Biochemist: The target is a Streptomyces acyl carrier protein, or possibly one domain of it, and the binder is a nanobody.

Target: MTSSLFPHLVSELEQAFGIDREAASPDTTIEALGLDSLALLELVARYEDEHGAELPDEAESQLGTTSTLTDICAVLERSLPQARESARTADGTPS

Starting nanobody: QVQLQESGGGLVQAGGSLRLSCTYSGQSFEKVIFGWFRQAPGKERETVATIAGGRRFKQYADAVKGRFTISRDNAKDTVYLEMNSLKPEDTAVYYCASSSRTEDGQRQVNWGQGTQVTVSS

The two are predicted to dock like this:
């Protein structure tokens, strides 16, 4: 099951960058979508603004244009606990 | 009407250091996303480092992690790239770029003219 953040990420990609939802599969990367590193930072900044929080410095080393959308969601879930509570994940993966 | 001007390039021996500067002449510097990019002869332009607007979030290419630092000075509308432990592989034209949004939400990307960095062995 894809992260609860994934639909939100796809929505941001569509709204901010005009990426078709069909192109935004979990295994695709930011660079495969034709987006550069400036676009990646904007995507993260928009997410931070929506949640009123900042990613920790450690997150910057875990994100890049070769990150898949799944990787990005995982970093966001670990780095912004508020991001997980709206999703109601079935497995509750604390381990 | 946005203008980006790079400075600070030059010739340096391997192991040396340089600091590049990029002045920005547009509006709302604090909200603008900046990046440093480089292009060596016969190669595609590649990302070196990027920095978010009003936040401190930064990204670095693997090849420069631990050696290069991107920063911004909102009082001077200037972005910096501090380059340490330079290698001949770092030889390239370095470009500053900015990304911002219009009131209509359209993304605008602007580029500087570039500054040459040459690292001799």
């Amino acid at each position: 099951m894809t992260s609860s953040l994934f639909p939100h990420l796809v929505s941001e990609l569509e709204q901010a960058f005009g990426i078709d939802r069909e192109a935004a599969s979990p295994d695709t990367t930011i660079e495969a979508l034709g987006l550069d590193s400036l676009a990646l930072l904007e995507l993260v900044a928009r997410y931070e603004d929506e949640h009123g929080a900042e990613l920790p410095d450690e997150a910057e080393s875990q994100l890049g244009t070769t990150s898949t959308l799944t990787d990005i969601c995982a970093v966001l879930e670990r780095s912004l606990p508020q991001a997980r509570e709206s999703a109601r994940t079935a497995d509750g993966t604390p381990s | 009407q946005v203008q980006l001007q790079e400075s600070g390039g030059g010739l340096v021996q391997a192991g040396g250091s340089l600091r590049l500067s990029c002045t920005y002449s547009g509006q709302s510097f604090e909200k603008v996303i900046f990046g440093w990019f480089r292009q060596a002869p016969g190669k595609e332009r590649e990302t070196v480092a990027t920095i978010a607007g009003g936040r401190r979030f930064k990204q670095y290419a693997d090849a420069v992690k631990g050696r290069f630092t991107i920063s911004r000075d909102n009082a001077k509308d200037t972005v910096y790239l501090e380059m340490n432990s330079l290698k001949p592989e770092d030889t390239a034209v370095y470009y500053c770029a900015s990304s911002s949004r219009t009131e209509d939400g359209q993304r605008q990307v602007n580029w500087g003219q570039g500054t040459q960095v040459t690292v001799s062995s």

Where is the site?

Structural biologist: It centres on the target's helical stretch from Ser37 to Asp49, where exposed leucines lie among acidic residues. Numbering is sequential along each chain, not by an antibody scheme. Every structure and binding effect here is computed, and none is measured.

Biochemist: What does F34M do in CDR1?

Structural biologist: Predicted affinity increases, making this candidate the current lead. Methionine, like phenylalanine, only grazes the target's Leu38, so any benefit is probably indirect. Binder Thr50 takes over from Thr47 in hydrogen bonding to target Ser37, and binder Arg55 gains a salt bridge to target Glu54.

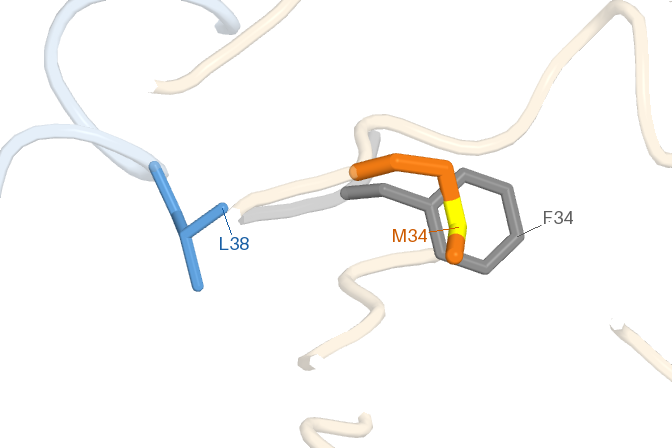
F34M near target Leu38, with the old side chain gray, the new one orange and target residues blue. Only one of the repeated predictions is pictured each time, with dashes for its possible hydrogen bonds; the description keeps to bonds found in a majority of the models.

Biochemist: And R101D in CDR3?

Structural biologist: The calculation strongly disfavors it and finds no reliable binding mode. Arginine pairs with the target's Glu42 and hydrogen bonds to its Ala16 backbone. Aspartate presumably loses both and repels Glu42.

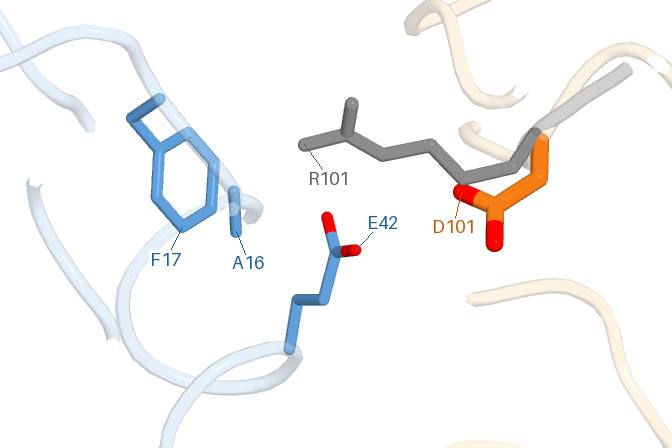
R101D laid onto the earlier pose, with target Ala16, Phe17 and Glu42.

Biochemist: How does F57Y fare in CDR2?

Structural biologist: Computed binding goes down. Phenylalanine lies against the target's Leu41, Val44, Leu55, Ala59, Glu60 and Leu63, while tyrosine retains only Glu60. A hydroxyl on so long a side chain may fit this largely nonpolar patch poorly.

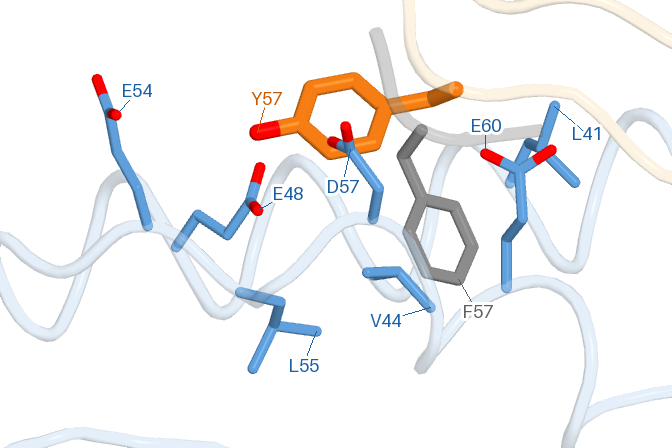
F57Y with target residues including Leu41, Val44, Leu55 and Glu60.

Biochemist: What about I33A in CDR1?

Structural biologist: Predicted affinity is far lower, and the binder's placement becomes uncertain. Isoleucine covers the target's Leu38, Leu41 and Glu42. A lone methyl group probably leaves too much of that surface uncovered.

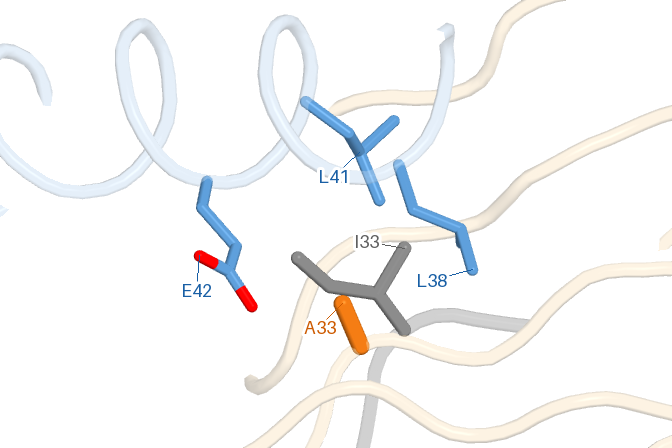
I33A with target Leu38, Leu41 and Glu42.

Biochemist: What happens with F57I?

Structural biologist: Computed binding holds about level, so the edit is not kept. Isoleucine retains only target Leu41 from phenylalanine's broad footprint, while binder Arg107 gains a salt bridge to target Glu42. The aromatic ring appears dispensable.

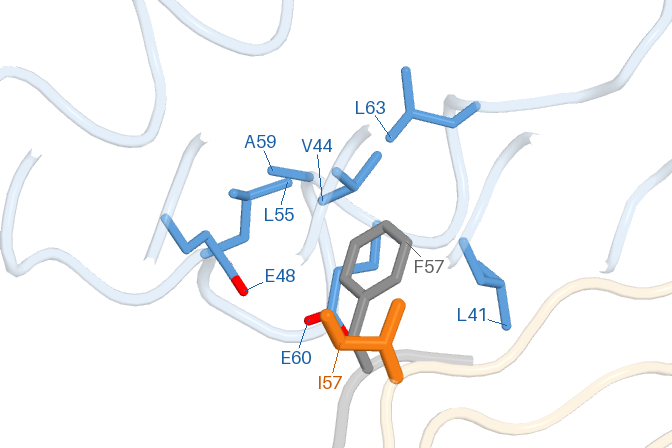
F57I with target residues including Leu41, Val44, Glu60 and Leu63.

Biochemist: And G35V in CDR1?

Structural biologist: It is heavily disfavored by the calculation, with no dependable docked structure. Glycine sits just within reach of the target's Leu38, and a branched side chain may crowd that approach.

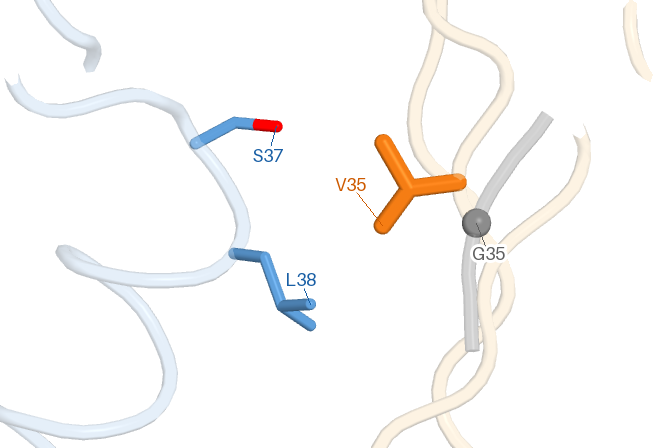
G35V with target Ser37 and Leu38.

Biochemist: What does G54R do in CDR2?

Structural biologist: Predicted affinity is higher, and this becomes the current lead. Glycine makes no lasting contact, whereas arginine reaches the target's Asp49, a salt bridge that binder Arg55 gives up. Binder Arg107 also pairs with target Glu42. Added positive charge plausibly suits this acidic edge.

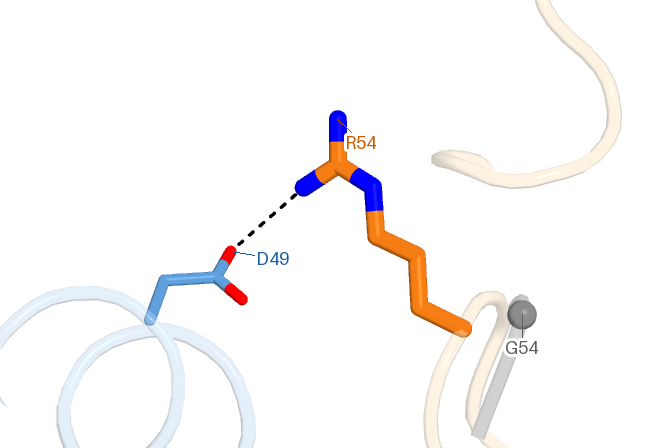
G54R with target Asp49.

Biochemist: How about R107Y in CDR3?

Structural biologist: Computed binding goes up, so the edit joins F34M/G54R in the current lead. Arginine touches the target's Phe17 and forms salt bridges with Asp36 and Glu42. Tyrosine instead rests against target Phe17, Ala39 and Glu42 and hydrogen bonds to the Ala39 backbone, while its own backbone bonds to that of Ala16. That close fit seems to outweigh the lost charge pairs. Elsewhere, binder Ser99 gains a hydrogen bond to target Glu42, and binder Phe57 loses some nonpolar contacts.

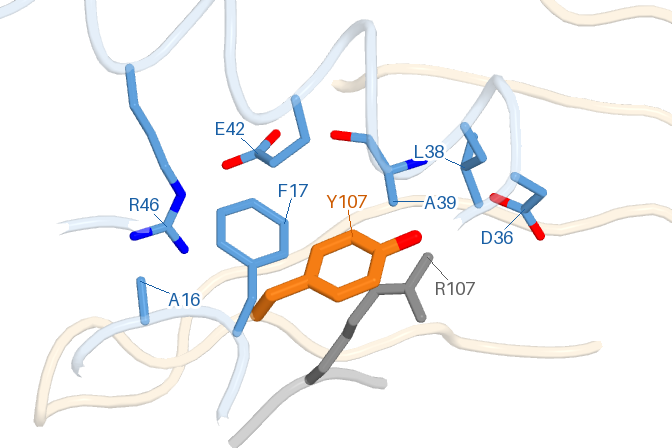
R107Y with target residues including Ala16, Phe17, Asp36, Ala39 and Glu42.

Biochemist: What comes of I33P?

Structural biologist: Predicted affinity barely moves, and isoleucine stays. Proline keeps the target's Leu41 but loses Leu38 and Glu42, while binder Ala52 also settles against Leu41. The ring may supply nonpolar bulk that alanine lacks at position 33.

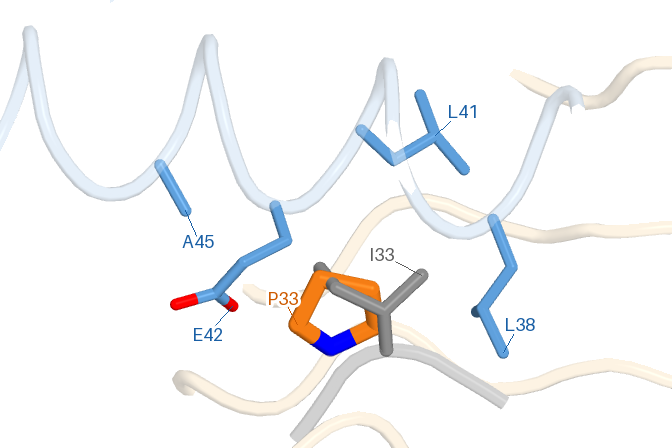
I33P with target Leu38, Leu41, Glu42 and Ala45.

Biochemist: And G35Y?

Structural biologist: Computed binding goes down sharply, and no trustworthy arrangement emerges. As with valine, the likely trouble is bulk where glycine leaves room beside the target's Leu38.

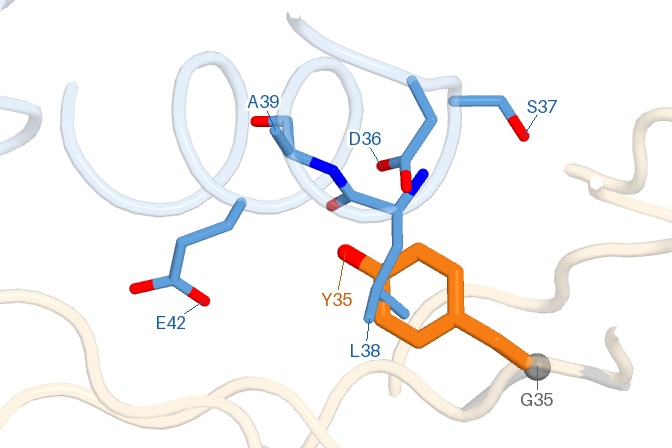
G35Y laid onto the earlier pose, with target Asp36, Ser37, Leu38, Ala39 and Glu42.

Biochemist: What about A97P at the base of CDR3?

Structural biologist: Predicted affinity decreases. Proline presses on the target's Leu38, which alanine only brushes, so the contacts don't explain the loss. Proline might disturb the backbone supporting the loop.

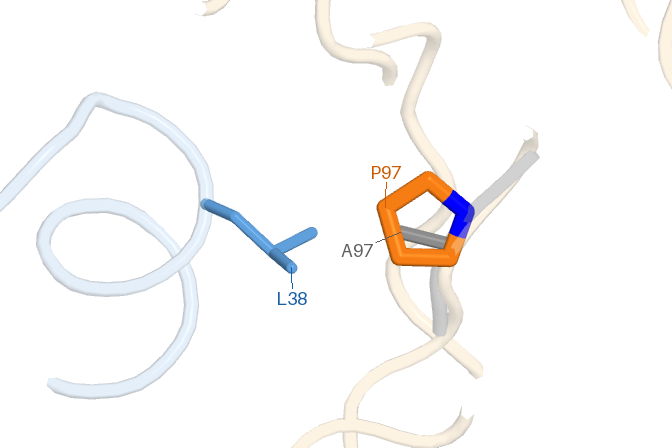
A97P with target Leu38.

Biochemist: How does R55G fare in CDR2?

Structural biologist: The calculation is essentially indifferent, and the current lead stands. Glycine gives up arginine's salt bridge to target Glu48 and its contacts with target Glu54 and Glu60. Binder Arg56 may compensate, since it now pairs with target Glu54 and Asp57.

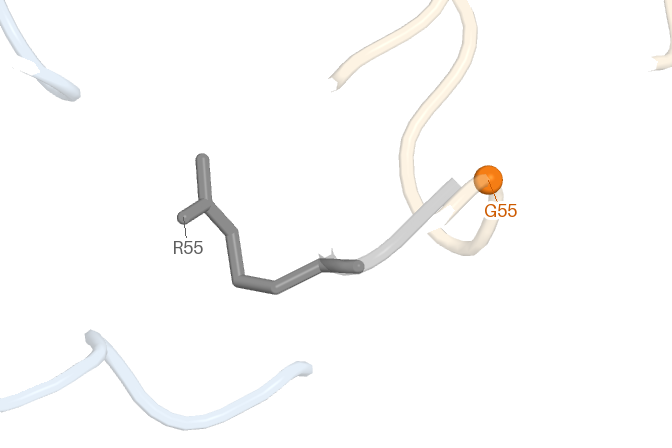
R55G with the old binder laid onto the new pose and no target residue close enough to be drawn.

Biochemist: What does Y107Q do?

Structural biologist: Predicted affinity is much lower. Glutamine hydrogen bonds to the target's Asp36 but loses tyrosine's contacts with Ala16, Phe17, Ala39 and Glu42. Binder Ser99 also lets go of target Glu42. Glutamine offers neither tyrosine's broad ring nor arginine's charge, which may explain why it fares so poorly.

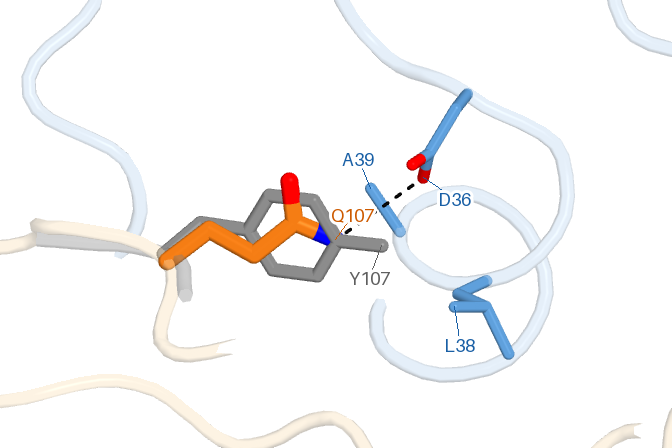
Y107Q with the old binder laid onto the new pose, showing target Asp36, Leu38 and Ala39.

Biochemist: And F57S?

Structural biologist: Computed binding is about unchanged, so phenylalanine remains. In the current lead it touches the target's Leu41, Glu60 and Ser61. Serine hydrogen bonds to Glu60, and binder Gln59 takes up contact with Leu41. Since a small polar residue is tolerated, tyrosine's earlier penalty may reflect size or geometry more than polarity.

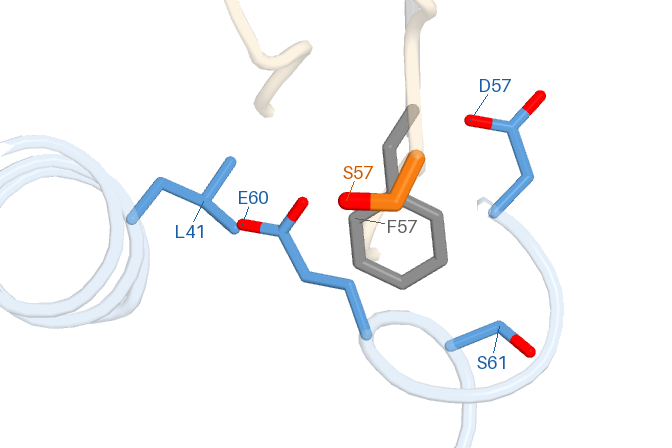
F57S with target Leu41, Asp57, Glu60 and Ser61.

Biochemist: What happens with T50A in CDR2?

Structural biologist: Predicted affinity stays much the same, and the edit is left out. Alanine still touches the target's Ser37 but loses threonine's hydrogen bond to it and the contact with Leu38. Gains elsewhere, including a salt bridge from binder Arg54 to target Glu48, may offset that.

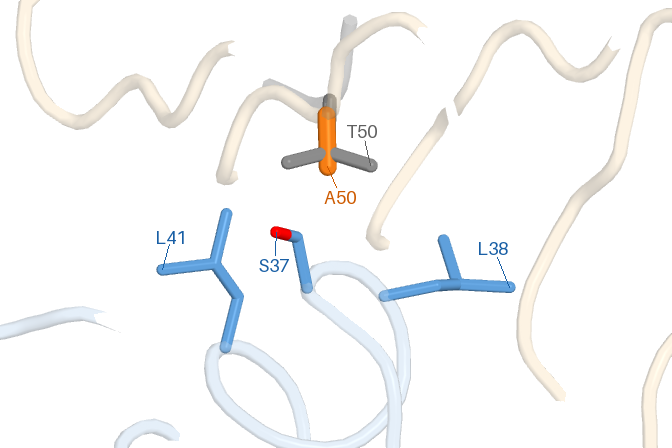
T50A with target Ser37, Leu38 and Leu41.

Biochemist: How about S99R in CDR3?

Structural biologist: The calculation disfavors it by a wide margin. Arginine turns serine's hydrogen bond with target Glu42 into a salt bridge, but binder Thr50 loses its bond to target Ser37, and binder Arg54 its pairing with target Glu54. The longer side chain may push the interface out of alignment.

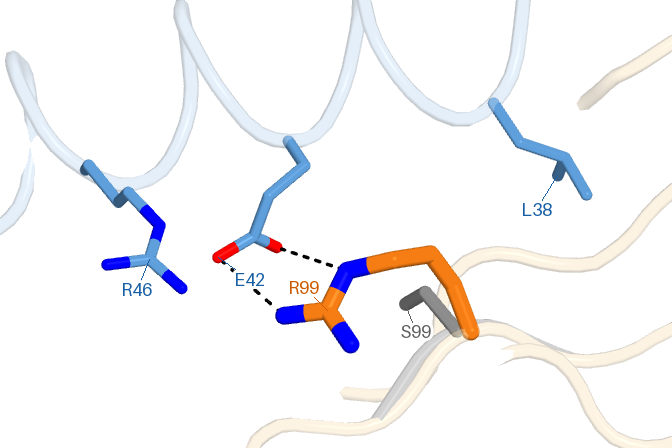
S99R with target Leu38, Glu42 and Arg46.

Biochemist: What does A52M do in CDR2?

Structural biologist: There is no clear change in computed binding, so alanine stays. It only skims the target's Leu41, whereas methionine reaches Val44 and Ala45. Binder Phe57 meanwhile leaves Leu41, and binder Arg54 loses its salt bridge to target Glu54, so the trade looks even.

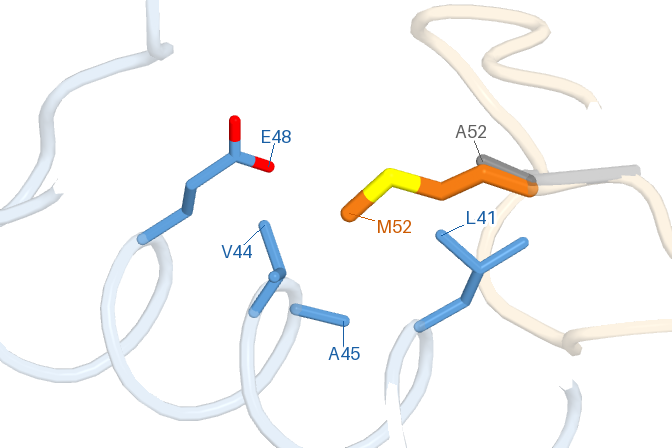
A52M with target Leu41, Val44, Ala45 and Glu48.

Biochemist: Which candidate is best overall?

Structural biologist: F34M/G54R/R107Y, with a confidently modelled interface and far higher predicted affinity than the starting nanobody.

Final nanobody: QVQLQESGGGLVQAGGSLRLSCTYSGQSFEKVIMGWFRQAPGKERETVATIAGRRRFKQYADAVKGRFTISRDNAKDTVYLEMNSLKPEDTAVYYCASSSRTEDGQYQVNWGQGTQVTVSS

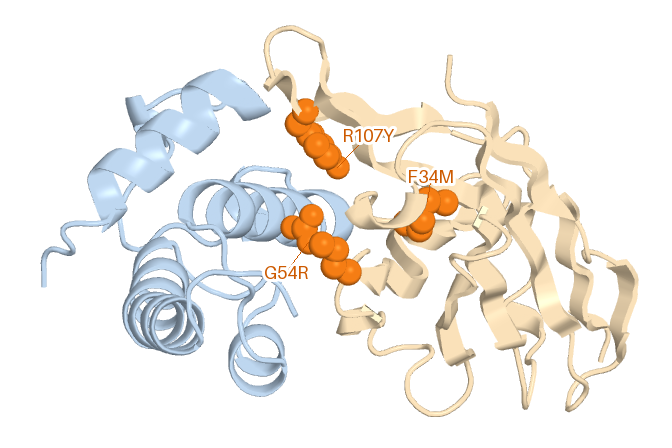
The final complex, with the target pale blue, the binder pale orange and side chains that differ from the start as orange spheres.

Biochemist: So what does this target want from a binder?

Structural biologist: The predictions favor nonpolar cover for the target's Leu38 and Leu41, supplied by binder Ile33 with Phe37 and Val109 also against Leu38. They favor tyrosine at binder position 107, fitting against target Phe17 and Ala39 and bonding to the target backbone. Around the target's Glu42, they favor small, polar Ser99 and positively charged Arg101 in the binder. Arginine at binder position 54 suits the acidic edge, and methionine is preferred to phenylalanine at 34, probably for indirect reasons. Binder positions 50, 52, 55 and 57 allow some variation.

The calculations argue against bulk at binder position 35, alanine at 33, tyrosine at 57, proline at 97, negative charge at 101 and glutamine at 107. They also disfavor arginine at 99 despite its salt bridge, which suggests that even on this acidic target a positive charge helps only where it fits.